Side-chain swaps in a minibinder against FliS

The binder covered a broad, mostly helical surface of Brevibacillus FliS, a flagellar protein, where patches of leucine, valine and phenylalanine lay among charged side chains. The binder had four helices, and the first three made most of the contacts. All structures and binding effects described here were computed, and none was measured.

Target sequence: MEDSMMHLHANEVVLSTQAFLILCRLYDSFYDELRQHEQLNEVAEKTAAILLDGVEALKEQTQPPKQVVMALDFSSLFLVKKLVEQAYREVREVPEQAKALGWLEECMQAMNKGMITH

Starting binder: DDIKERFSEIVDELFKKLLPDLSGLGDIFKSLGKDFKKALSSGSSSSQFLEPLLLVAMISSFEKNAPKMSDEEREEMMEMIMEAMEEFFNQ

The two are predicted to dock like this:
Amino acid sequence: MEDSMMHLHANEVVLSTQAFLILCRLYDSFYDELRQHEQLNEVAEKTAAILLDGVEALKEQTQPPKQVVMALDFSSLFLVKKLVEQAYREVREVPEQAKALGWLEECMQAMNKGMITH
Amino acid sequence: DDIKERFSEIVDELFKKLLPDLSGLGDIFKSLGKDFKKALSSGSSSSQFLEPLLLVAMISSFEKNAPKMSDEEREEMMEMIMEAMEEFFNQ
């Protein structure tokens, strides 16, 4: 039945290269604990594999592209969104890192778009 | 295969190359990771990380097990997930 497709369906996510790298740096800081948690390890590894594909593609290019495209299912979108929200709250308290706020907002908007099906 | 080692190496390399002015951001993220580790070790159910992670686990379980569930089980699980998402997004 089609009612389950939202939860089993991977959604296209487009991020600027800068926003994508910030997301990957953030995810790397949680990955060890996520992958060790019995209830989270499968979504953590699935998400990491998708992010790894993206950074490998960037590394192989002599000129970095302007955008990275990846496919995330709902559980990965929700996980990443919650991590980015935590990062946003902390970074807004540090004026020296204010340049990153726009890219973190981009991440949150991209995850919301993937989850809310607009 | 160990995705962690390869991921961390490439991310470090690219971040330093393309975003060198944001090196302090890594320290902030590392601190968040330590807070997450502490929340998991303490078992606090009221921490800002644990409530959304329970929902992630429910969604992941549903995604994995849906083909094996009866129609009733799928409907019940979907209703639980949708209710949790509504409460979470309305906070």

Each step applied several swaps, always in the binder, to the parent sequence, meaning the best design so far, and was compared with it.

The first step, F7L/F15W/L40V, left predicted affinity about the same. In helix 1, leucine 7 kept the phenylalanine's contacts with target C24, L51, L52 and V55, losing only D28, so this hydrophobic patch seemed not to need a ring. The other new side chains kept their predecessors' partners. The parent sequence stayed.

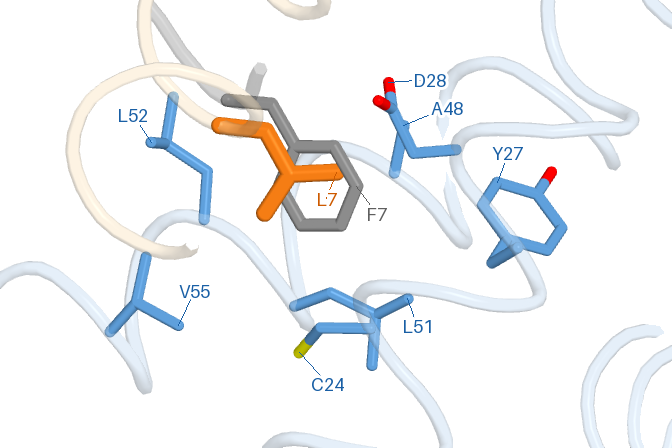
F7L beside target C24, L51, L52 and V55, with the old side chain gray, the new one orange and target residues blue. These views use one predicted model apiece and draw its polar contacts as dashes; the discussion ignores those that don't recur across predictions.

I3Q/G24Q/M85F ranked level with the parent sequence and was set aside. Glutamine 3 replaced packing against target Y31 with hydrogen bonds to Y31 and E45, and phenylalanine 85 reached beyond target F74 to F78 and M115. The added contacts brought no evident benefit.

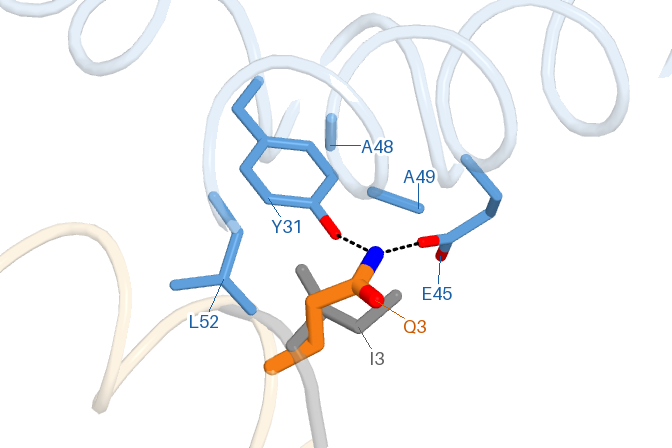
I3Q with target Y31, E45, A49 and L52.

With F7D/E63D/F88M, computed binding went down. Aspartate 7 lost target C24, D28 and L51 and sat near the like charge of E56, although it paired with K59. A carboxylate probably suited this oily patch poorly. The shorter acid at 63 also lost its hydrogen bonds to target S75, and methionine 88 only grazed target F78 and K82.

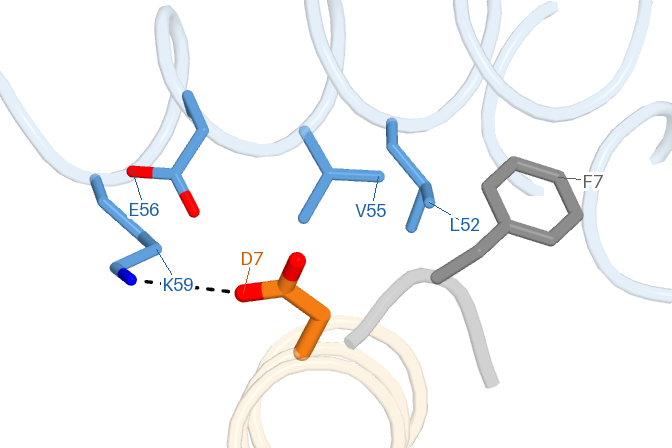
F7D near target L52, V55, E56 and K59, with the old binder laid onto the new pose.

L32I/L55F/F89Y made no real difference to predicted affinity and was not kept. In helix 2, isoleucine 32 met the same target residues as leucine, F30, Q86, A87 and E90, as might be expected of an equally hydrophobic isomer. Position 55 still lay against target F78.

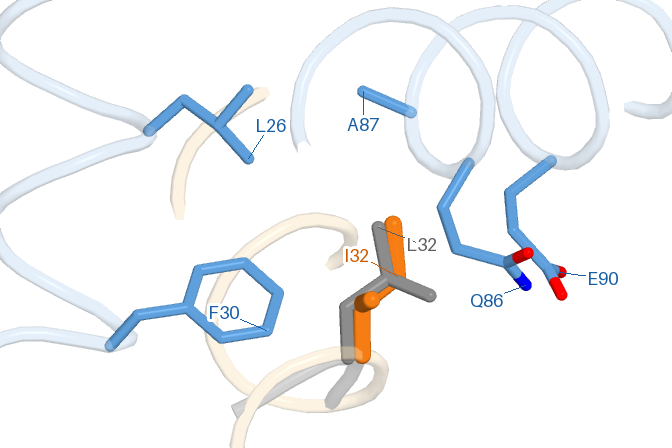
L32I among target F30, Q86, A87 and E90.

G24A/F29V/Q48K was computed to be unfavorable. Binder F29, in helix 2, had spanned target I22, R25, L26 and A87. Valine lost I22 and A87, though it gained a backbone hydrogen bond to target S29. Positions 24 and 48 had made little contact to begin with, which made the missing ring the likeliest cause.

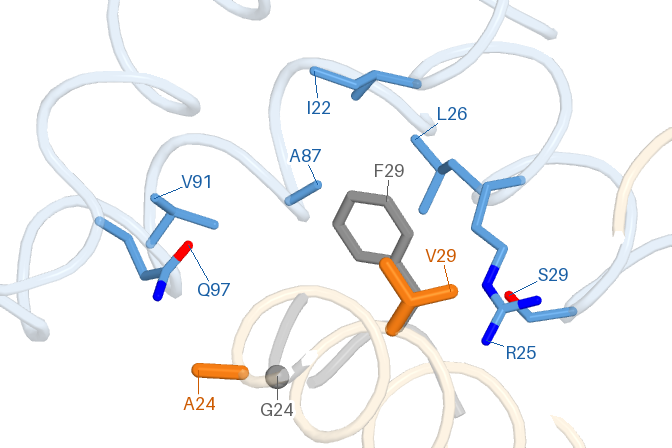
F29V and G24A with target I22, R25, L26, A87 and Q97.

Predicted affinity was lower for I10M/L19K/F89Y. Methionine 10 added target L52 and E56 to its contacts, but lysine 19, in the loop after helix 1, gave up the leucine's packing against target Q18, I22 and W103. Putting a charge in place of that hydrophobic contact plausibly outweighed any gain.

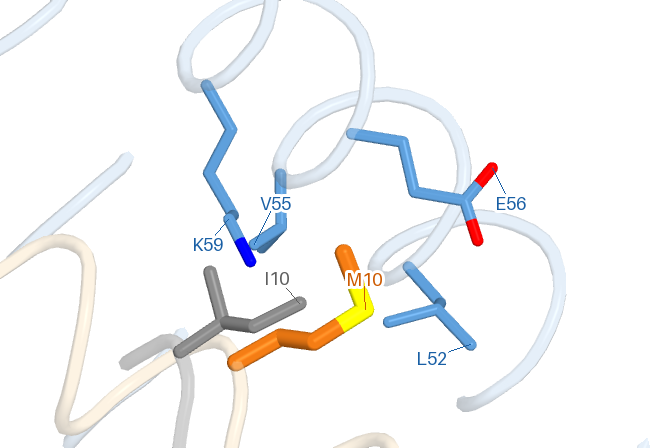
I10M alongside target L52, V55, E56 and K59.

I3T/R6Y/E63N ranked about equal, and the parent sequence remained. Tyrosine 6 replaced a salt bridge to target E56 with a hydrogen bond. Asparagine 63, in helix 3, lost the glutamate's salt bridge to target K46 and hydrogen bonds to S75. It also removed a negative charge near target D73, which may have compensated.

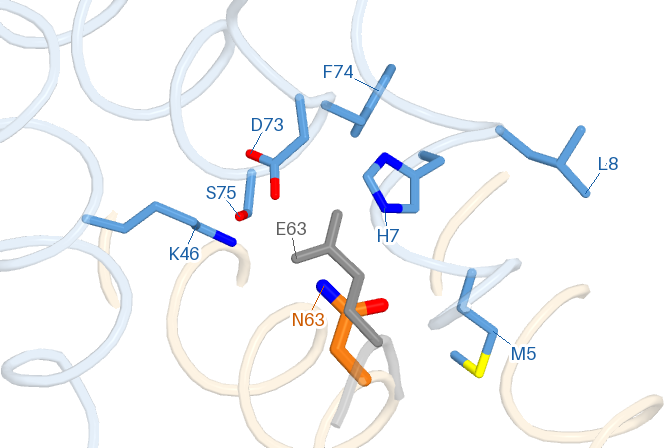
E63N near target K46, D73 and S75.

S8G/G26A/L53M was predicted to boost binding and became the parent sequence. In helix 3, the longer, flexible methionine 53 kept target L40 and also reached L79. Glycine 8 gave up a hydrogen bond to target D28, while alanine 26 hardly met the target but may have steadied helix 2. No swap could be credited alone.

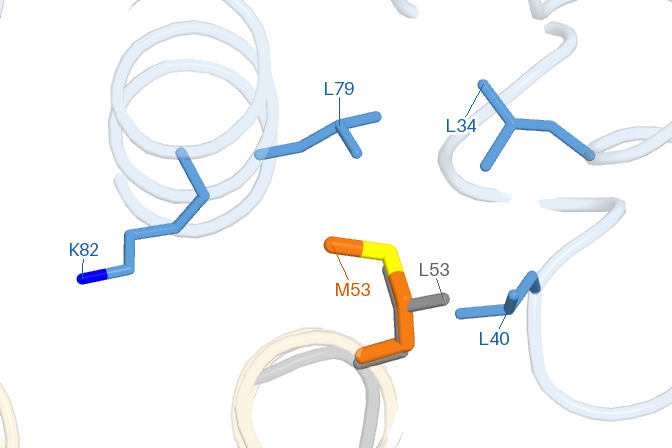
L53M with target L34, L40, L79 and K82.

F29L/K37L/F89Y sent computed binding sharply down. Like valine, leucine 29 held target R25 and L26 but not I22 or A87, and nearby binder L19 lost target I22 and W103. Leucine 37 still touched target E33, and tyrosine 89 had been tolerated before, so hydrophobicity alone seemed insufficient at 29.

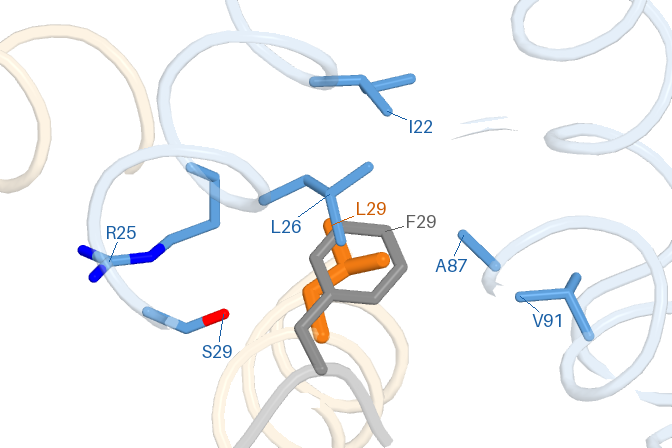
F29L amid target I22, R25, L26 and A87.

V11T/F36W/K37Q ranked lower. Threonine 11 kept target C24 and R25, tryptophan 36 traded target L34 for H37, and glutamine 37 gained a hydrogen bond to target E33. The contacts gave no clear explanation, though a hydroxyl at 11 or the bulkier ring at 36 may have fitted poorly.

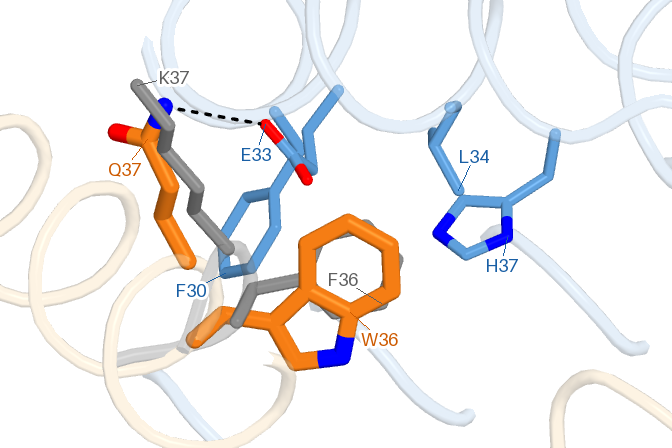
F36W and K37Q beside target F30, E33, L34 and H37.

Predicted affinity held steady with F36L/I59R/A66P, which was not carried forward. Leucine 36 retained target F30 and L34, the hydrophobic partners of the old phenylalanine, suggesting that its ring was dispensable. Arginine 59 exchanged packing against target F74, S75 and F78 for a hydrogen bond to S75.

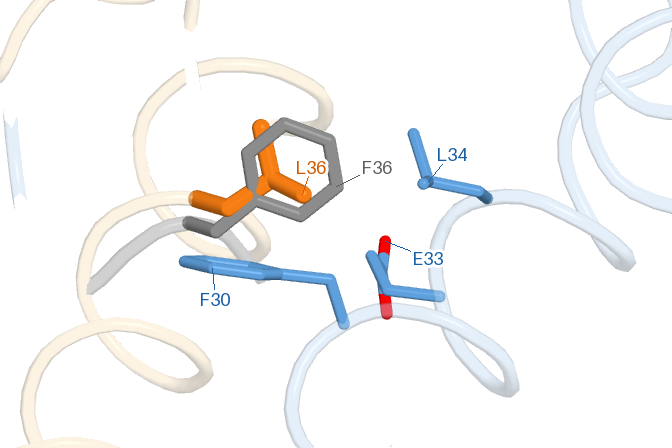
F36L against target F30, E33 and L34.

R6K/L25F/L54W was computed to be strongly unfavorable. At the start of helix 2, phenylalanine 25 kept target I22, V91 and A100 and traded Q97 for L104, while binder L22 lost target A100. Lysine 6 kept the salt bridge to target E56 but lost L52, and position 54 had no stable target contact before or after. Crowding at 25, or within the binder at 54, was possible, but these modest changes did not explain so large a drop.

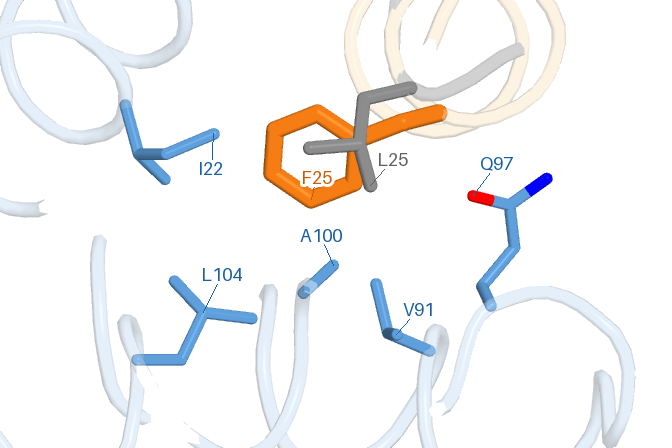
L25F with target I22, V91, Q97, A100 and L104.

I10L/E13Q/F29G was predicted to diminish binding. Glycine left position 29 only brushing the target, probably opening a gap where the ring had been. Glutamine 13 also lost the salt bridge to target K59, whereas leucine 10 kept the isoleucine's partners.

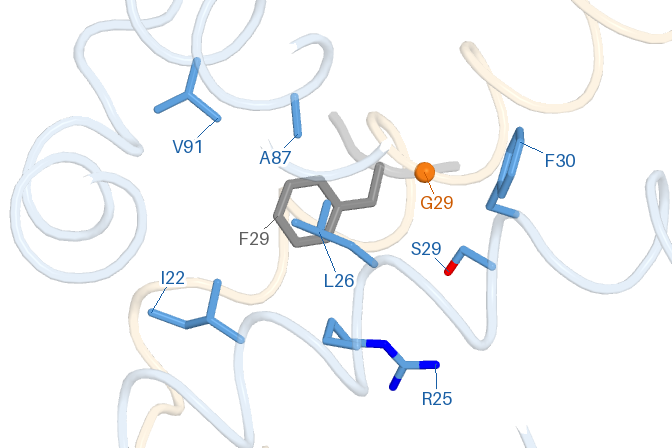
F29G near target I22, R25, L26 and A87.

For F7L/L55V/M78E, predicted affinity was higher, and this became the parent sequence. Leucine 7 lost target C24 and D28 but kept L51, L52 and V55, while binder I3, K4 and I10 gained contacts along helix 1. Valine 55 stayed on target F78, and position 78, in helix 4, moved from target H7 to M5. Since F7L had also appeared in a neutral step, the gain could not be assigned to it alone.

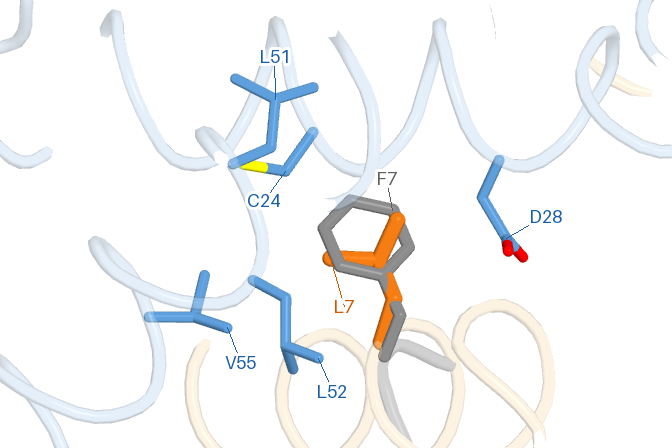
F7L with target C24, D28, L51, L52 and V55.

L22F/L32N/E63L ranked far lower. Asparagine 32 lost target F30, Q86 and A87, keeping only E90, so a small polar group seemed a poor match where isoleucine had served. Phenylalanine 22 traded target A100 for K99, and leucine 63 lost all the glutamate's contacts. Any of these could have contributed.

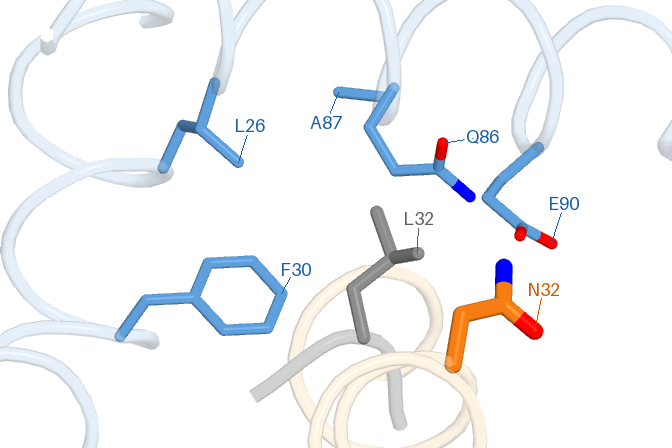
L32N among target F30, Q86, A87 and E90.

Computed binding went down steeply with L19I/F29Y/K64M. Tyrosine 29 kept target I22, R25 and L26 and hydrogen-bonded to the I22 backbone, but lost A87, perhaps because the hydroxyl shifted the ring. Isoleucine 19 also lost target I22, and methionine 64 could not maintain the salt bridge to target E42.

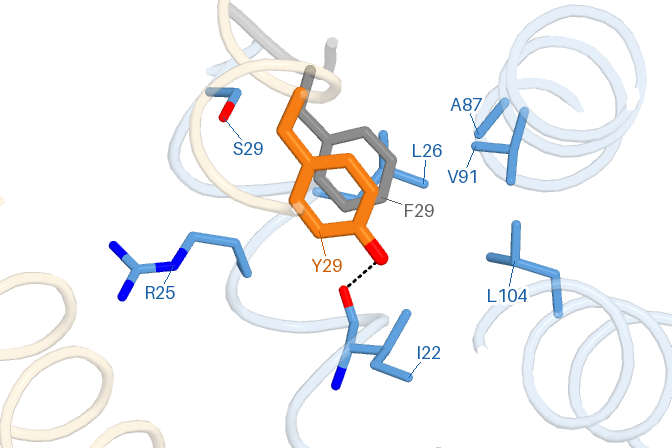
F29Y with target I22, R25, L26 and A87.

G24A/F29N/E63T gave much lower predicted affinity. Asparagine 29 touched only target R25 and S29, abandoning the hydrophobic I22, L26 and A87, and threonine 63 made no lasting contact. Because losing the glutamate had been tolerated once, position 29 was the stronger suspect.

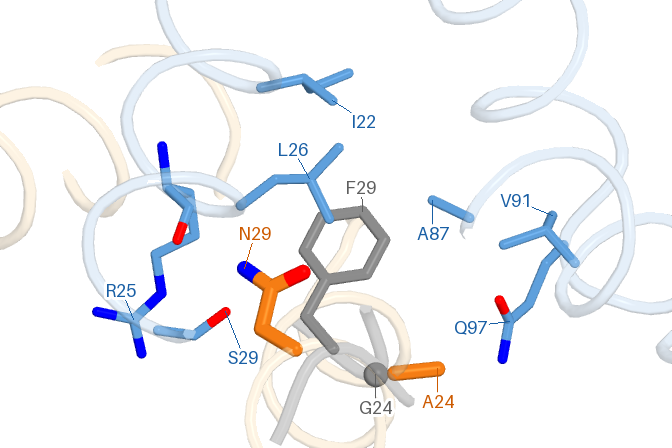
F29N and G24A near target I22, R25, L26, S29 and Q97.

The best design overall combined S8G/G26A/L53M with F7L/L55V/M78E. It ranked higher than the start, and its interface was predicted with confidence.

Final binder: DDIKERLGEIVDELFKKLLPDLSGLADIFKSLGKDFKKALSSGSSSSQFLEPMLVVAMISSFEKNAPKMSDEEREEMEEMIMEAMEEFFNQ

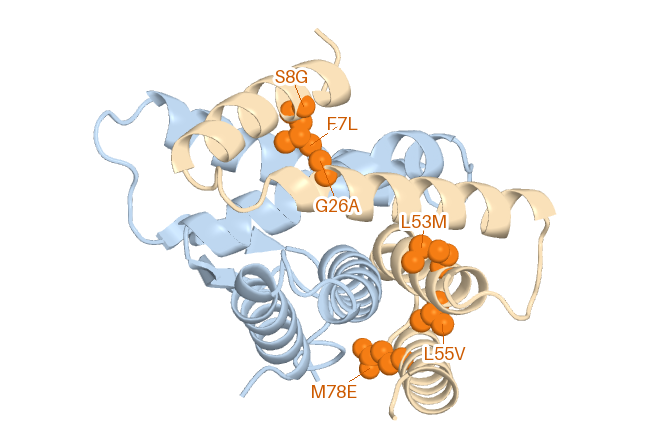
The final complex, with the target pale blue, the binder pale orange and side chains that differ from the start as orange spheres.

Although no swap was tested alone, the predictions most consistently favored phenylalanine at binder position 29, spanning target I22, R25, L26 and A87. Every replacement lost A87 and belonged to a lower-ranking design. They also favored leucines at binder 19, 22 and 25 around target I22, A100 and W103, leucine or isoleucine at 32 against target F30, and leucine or phenylalanine at 7 and 36. Methionine at 53, reaching target L40 and L79, accompanied a gain, and valine at 55 sufficed against target F78.

Around these hydrophobic contacts, the favored design kept salt bridges from binder E13, E63 and K64 to target K59, K46 and E42, respectively, though their individual value remained uncertain. The predictions argued against charged or polar side chains at binder 7, 19, 29 and 32, and more tentatively against larger rings at 22, 25 and 36. They favored side chains that fitted each hydrophobic patch over those that merely added contacts.